# Reading the interface of a minibinder against a SET domain protein

The starting design is a 71-residue minibinder with a long N-terminal loop followed by three helices. The loop stretches across strands and loops of the target, while the helices rest against a neighboring, largely helical surface. The target is a SET domain-containing protein from the fish group Clupeocephala, possibly just one domain of it.

Target sequence: MGPLQKMAATRTRRTKLSPKDEAAYFSSMIKDKDGFDIKYINSVKGRGVFSCRHFQKGDFLVEYRGDVITKQEYERRLRVYHRALEGFLFEFRFNGKQLWVDAAREDGSLGRLVNDDHMNPNSKMKTITVDRKPHLCLFAIKDISPGGRD

Starting binder sequence: QPLSAPASPSRRSGRYGAEELSAAYEASLSSPSMSEPAKELVEALYRYRLEGMSEEEFNRALDEYLEKERQ

The two are predicted to dock like this:
């Protein structure tokens, strides 16, 4: 039974995956899990991703999905991108190498819509390995309550 | 509250909203130094964010731009 089949069987029995295993599952399926809405915030932040349910510290939230690129390609894209697109380039390290995810494509994924907050973020980015490839995933660093009373 | 994360270590600071994009589009119309592919990208961004261009049309424009700039 392959890894994906084992994960599917586990989900059928309602066994909860660890946050890392859940992130690997959704990343391999190129899919976001349920429990989020996209809402307009304001003219400065634009859109944002709101939780529809409770998450606990440590829970997997969303993948930051996009093209994984090397430093050479990052430098090329940075030279030619309009500033509105530069914010989709996210640096990380994998096996001692510097890489970026470029999420500029409108692929329907949620991670690219998550806003920065340097003072009080509720998530952190971690690199997970799926099928020998890196994926950037956001995990809760505090409890997150549903997005609001309206 | 909305989800939020720390910025990328290499990310330029600052938000890029509708006012900045409108100004960039206007500037691109009169820029003699901006390449035609770059002007097309700014127009696609403007139309996508402000005038209802579809995601698929924007993605095609972005893919074409990156390919042209690679050559």

In the binder's loop, L3 sits among target F36, V49, L61, V114 and I144, and the backbone from P2 to A5 hydrogen bonds to the target. Binder Y16, A24, V42 and L45 gather around target H82. On helix 3, binder L62 lies against target Y81, A104 and R105, while binder D63 and R70 form salt bridges with target R105 and E73, respectively.

Each variant is compared with its parent, the best design up to that point. All structures and binding effects here are computed, and confirming them would take experiments.

## S4D/R12K/D63L

With S4D/R12K/D63L, predicted binding is reduced. In the parent, binder S4 hydrogen bonds to target N122 and S123, and binder R12 and D63 pair with target E86 and R105. Leucine cannot keep the salt bridge at position 63, but the variant cannot be placed reliably, and no single substitution can be blamed.

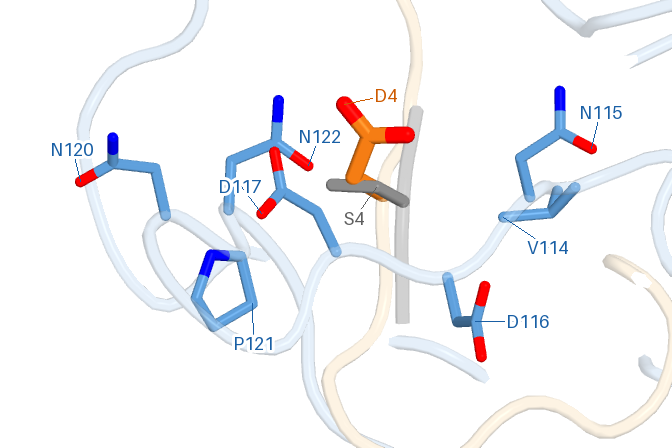
S4D near target N115, D116, P121 and N122, with the old side chain in gray, the new one in orange and target residues in blue. Throughout, dashed lines are the polar contacts of just the one model drawn; the description keeps to bonds found in a majority of the models.

## D63E

On its own, D63E is computed to be unfavorable. Glutamate keeps the charge that pairs with target R105 but adds a methylene group. The site may prefer aspartate's shorter reach, although there is no trustworthy model of this complex to show it.

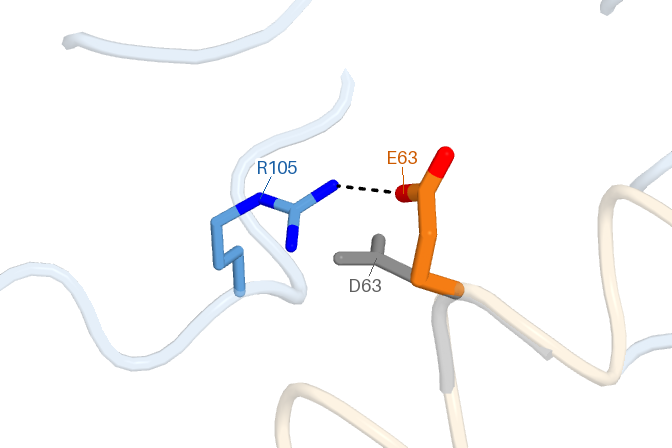
D63E beside target R105.

## P6Y/A7V/R12D

The loop substitutions P6Y/A7V/R12D leave predicted binding essentially unchanged. Position 6 trades target P121 for H118, and binder V7 reaches target F90 as well as D116. Binder D12 loses arginine's salt bridge to target E86, and binder S8 lets go of target F90 and E91. Gains and losses may cancel.

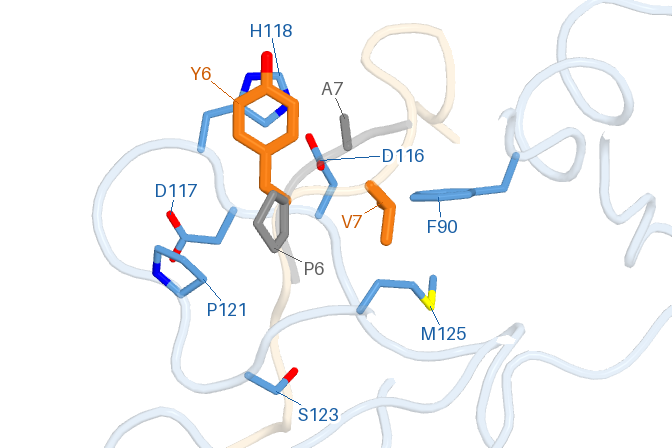
P6Y and A7V with target F90, D116, H118 and P121.

## P2A

P2A gives about the same predicted affinity. Alanine gives up proline's contact with target I41 but keeps target F50 and the backbone hydrogen bond to target N122. Binder Q1 gains backbone hydrogen bonds with target S51 and S145, without evident net benefit.

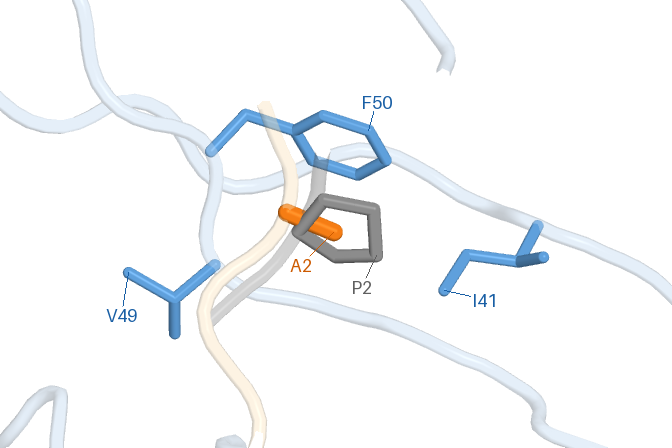
P2A next to target I41, V49 and F50.

## P2A/R15H/L41F

For P2A/R15H/L41F, predicted binding holds level. Binder A2 behaves as before, H15 stays against target V44 but loses the hydrogen bond to target N115, and binder F41 meets target L85 just as leucine does. The salt bridges of binder R11 and R12 disappear, suggesting that they are not essential.

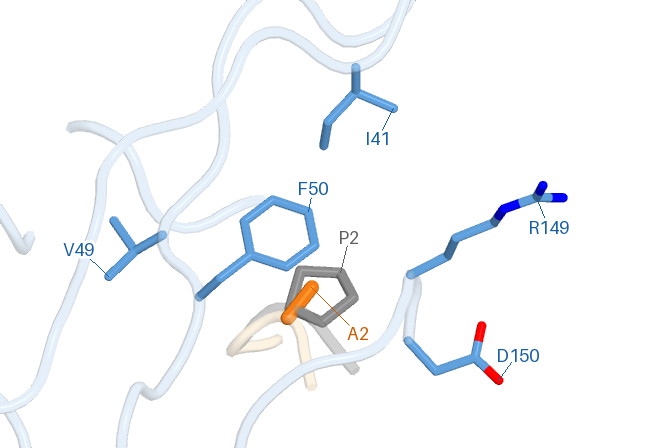
P2A in this combination, with target I41, V49, F50, R149 and D150.

## A5V

A5V is computed to be roughly neutral. Valine preserves the backbone hydrogen bonds with target N115 and D117, still touches target L138, and adds target D116. The backbone may matter more here than the choice between these small side chains.

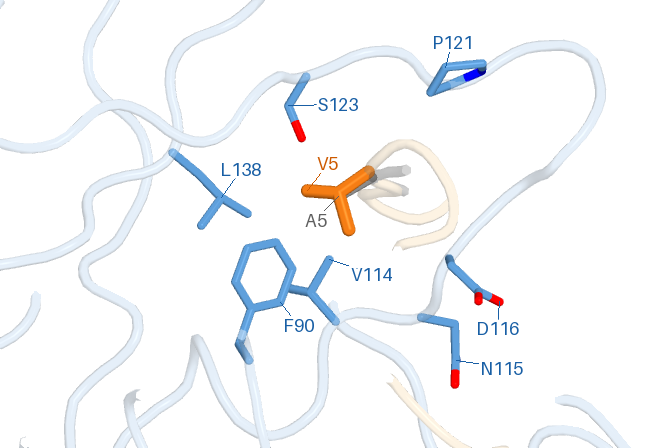
A5V among target V114, N115, D116 and L138.

## L45F

After L45F, predicted affinity is little changed. This helix 2 position keeps target A84 and L85 but no longer touches target H82, which also loses its hydrogen bond with binder Y16. The aromatic ring finds no new partner.

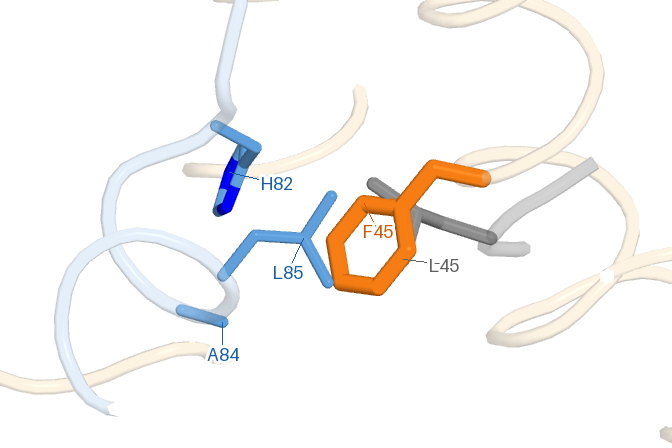
L45F facing target H82, A84 and L85.

## V42N

V42N, also on helix 2, leaves predicted binding about where it is. Asparagine retains valine's contact with target H82 and adds a hydrogen bond to it, while binder Y16 loses its own. One polar interaction may simply replace another. The starting design is still the parent.

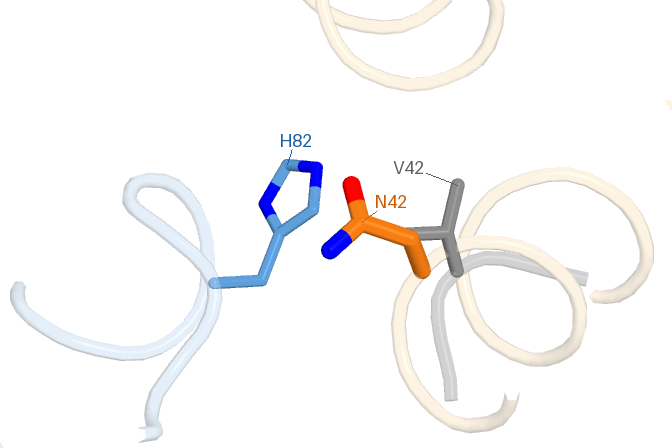
V42N beside target H82.

## V42L

With V42L, predicted binding is greatly improved. Leucine touches target H82, as valine does, but its neighbors gain ground: binder A38 now meets target V80, and binder L41 reaches target V80 and Y81.

A plausible reading is that the longer nonpolar side chain seats helix 2 in a way that neither valine nor asparagine achieves. The gain comes even though binder R12 loses its salt bridge and Y16 its hydrogen bond. V42L is carried forward as the new parent.

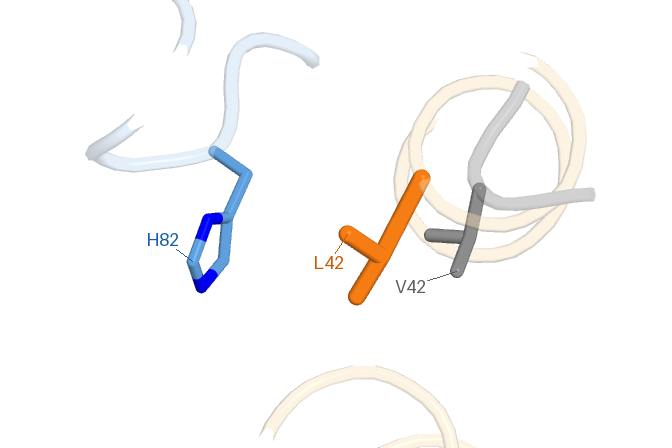
V42L beside target H82.

## R11A/L41R/L42Y

R11A/L41R/L42Y is computed to be strongly unfavorable, and no dependable binding arrangement emerges. In the parent, binder R11 only grazes target E86 and L89, so the helix 2 substitutions are the likelier causes. Arginine puts a charge where leucine meets target V80, Y81 and L85, and tyrosine may be too bulky beside target H82.

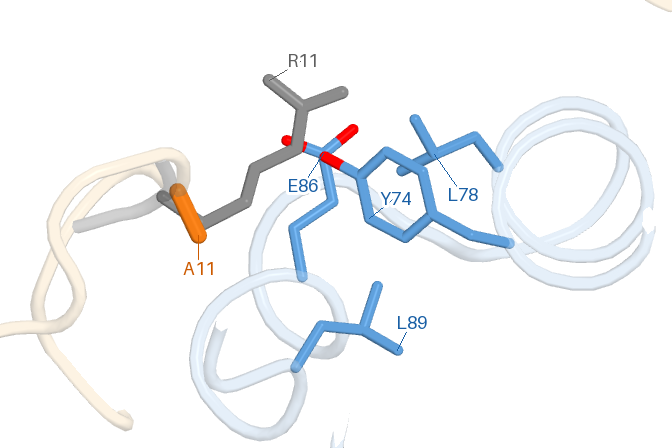
R11A near target Y74, L78, E86 and L89.

## P2A/S8G/E55R

P2A/S8G/E55R makes no clear difference to predicted binding. Binder Q1 again hydrogen bonds to target S51 and S145, and E55R removes a negative charge from beside target E106. Glycine, however, loses serine's contacts with target F90 and E91, which could offset any benefit. The V42L design remains the parent.

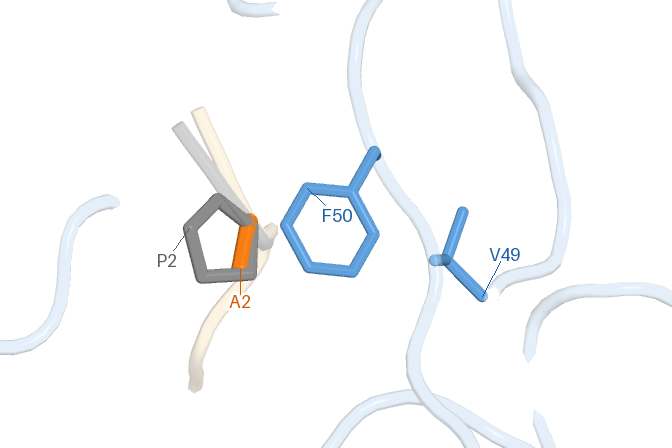
P2A alongside target V49 and F50.

## L3D/P6I/A24Q

For L3D/P6I/A24Q, predicted affinity is much lower. The loop slips out of register: binder D3 leaves the hydrophobic pocket, and I6 takes its place, including the backbone hydrogen bond with target V49. Binder P2 and S4 lose hydrogen bonds to target N122, while position 24 exchanges packing against target H82 for a hydrogen bond to target R83. Burying a carboxylate is costly, which probably explains why the pocket takes the isoleucine instead.

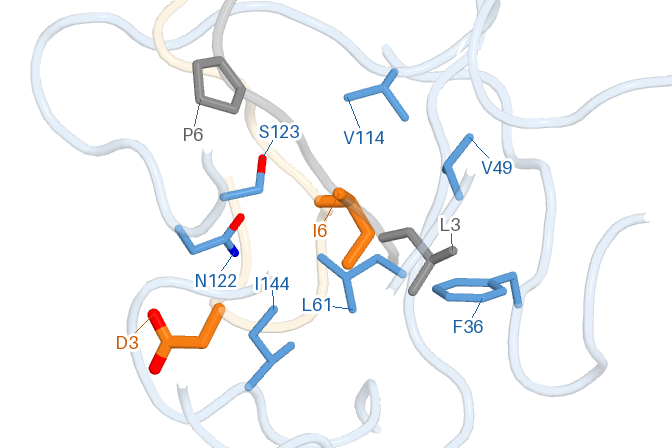
P6I and L3D, with the old binder laid onto the new pose, near target F36, V49, L61, V114 and I144.

## E26L/L42A/E55R

E26L/L42A/E55R sharply reduces predicted binding. Position 26 has no lasting target contact before or after, and binder R55 lies against target E106. Binder A42 still touches target H82, but binder A38 and L41 lose target V80. Packing gained with V42L is thus undone, pointing to L42A as the likely cause, though it is not tested alone.

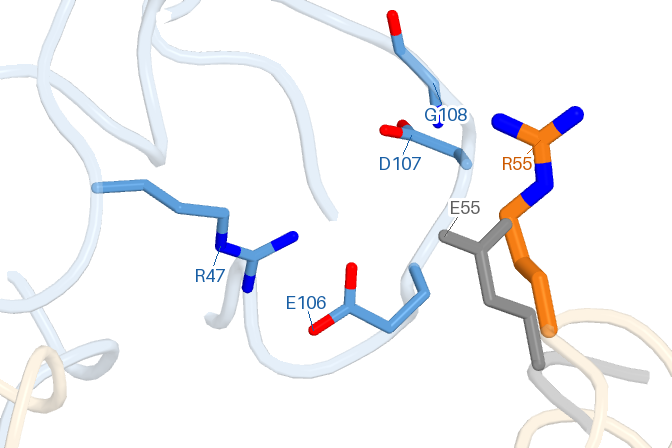
E55R with target R47, E106, D107 and G108.

## P37A

With P37A, predicted binding is effectively unchanged. Proline and alanine both only brush target V80, consistent with a helix 2 position at the rim of the interface. The substitution is not kept.

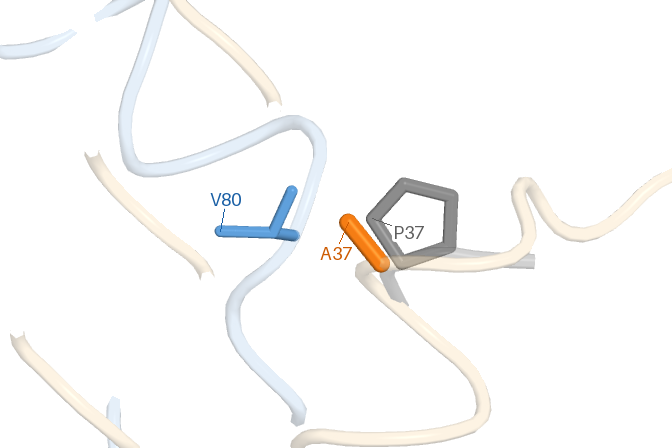
P37A near target V80.

## L3F/L42V/E69D

L3F/L42V/E69D is computed to be highly unfavorable. Binder F3 stays in the pocket, gaining target F50, S51 and F55 but losing V62 and V114. Position 69 moves its salt bridge from target R79 to R76. Reversing V42L could account for the drop by itself, so the other two substitutions cannot be judged.

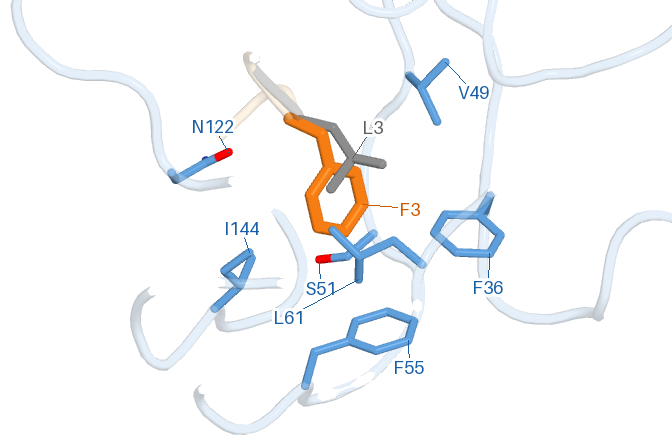
L3F among target F36, V49, S51, F55, L61 and I144.

## P2A/E55R/Y65A

With P2A/E55R/Y65A, predicted affinity is much higher, and all three substitutions are kept. Binder A2 remains against target F50, while binder Q1 hydrogen bonds to target S51 and S145 and touches target I144. Binder R55 brings a complementary charge toward target E106, though no salt bridge is modelled. Binder Y65 has no stable target contact in the parent, and alanine just skims target V80.

The contacts do not explain so large a gain. Since P2A/S8G/E55R is neutral on the same parent, the difference lies in removing Y65, retaining S8, or both.

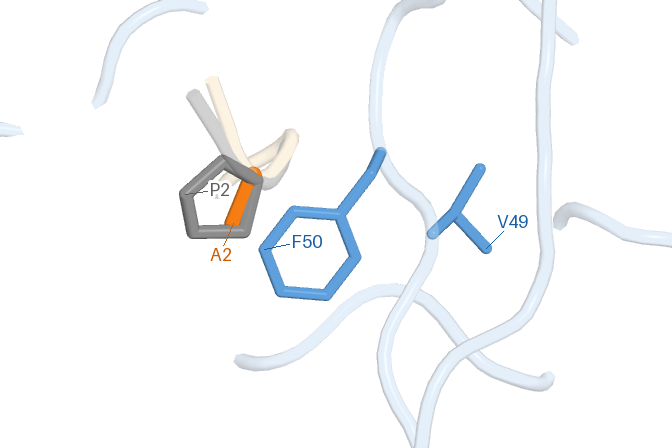
P2A against target V49 and F50.

## The resulting design

The best design overall is P2A/V42L/E55R/Y65A. Its predicted binding is greatly improved over the start, and its interface is modelled with confidence.

Final binder sequence: QALSAPASPSRRSGRYGAEELSAAYEASLSSPSMSEPAKELLEALYRYRLEGMSREEFNRALDEALEKERQ

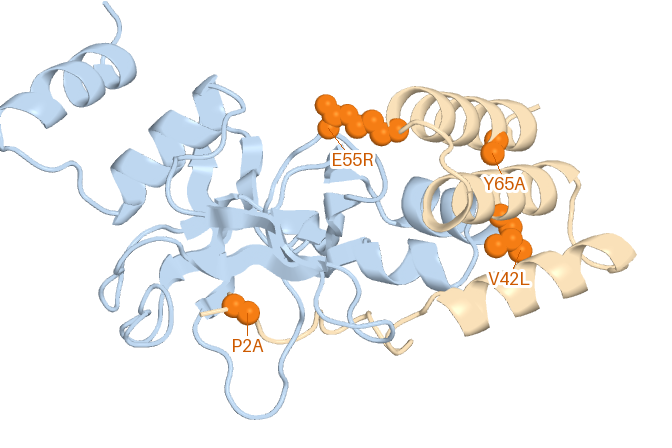
The whole final complex, with the target in pale blue, the binder in pale orange and the side chains that differ from the start as orange spheres.

## What this target wants from a binder

The predictions favor an extended N-terminal loop held by backbone hydrogen bonds, with a nonpolar side chain such as binder L3 in the pocket lined by target F36, V49, L61 and V114. On helix 2 they favor leucine at position 42 against target H82, the only substitution that improves predicted binding on its own, together with nonpolar A38 and L41 against target V80.

On helix 3, the models prefer aspartate to glutamate at position 63, opposite target R105. Binder A2, R55 and A65 are favored as a group, with S8 retained. Binder positions 5, 37 and 45 tolerate the replacements tried, without predicted gain.

The choices to avoid appear to be a charge at binder position 3 or 41, and a much smaller or bulkier residue at 42, although these warnings rest on combined substitutions. Added hydrogen bonds do not by themselves ensure higher predicted affinity, whereas broader nonpolar packing along helix 2 accompanies a large rise.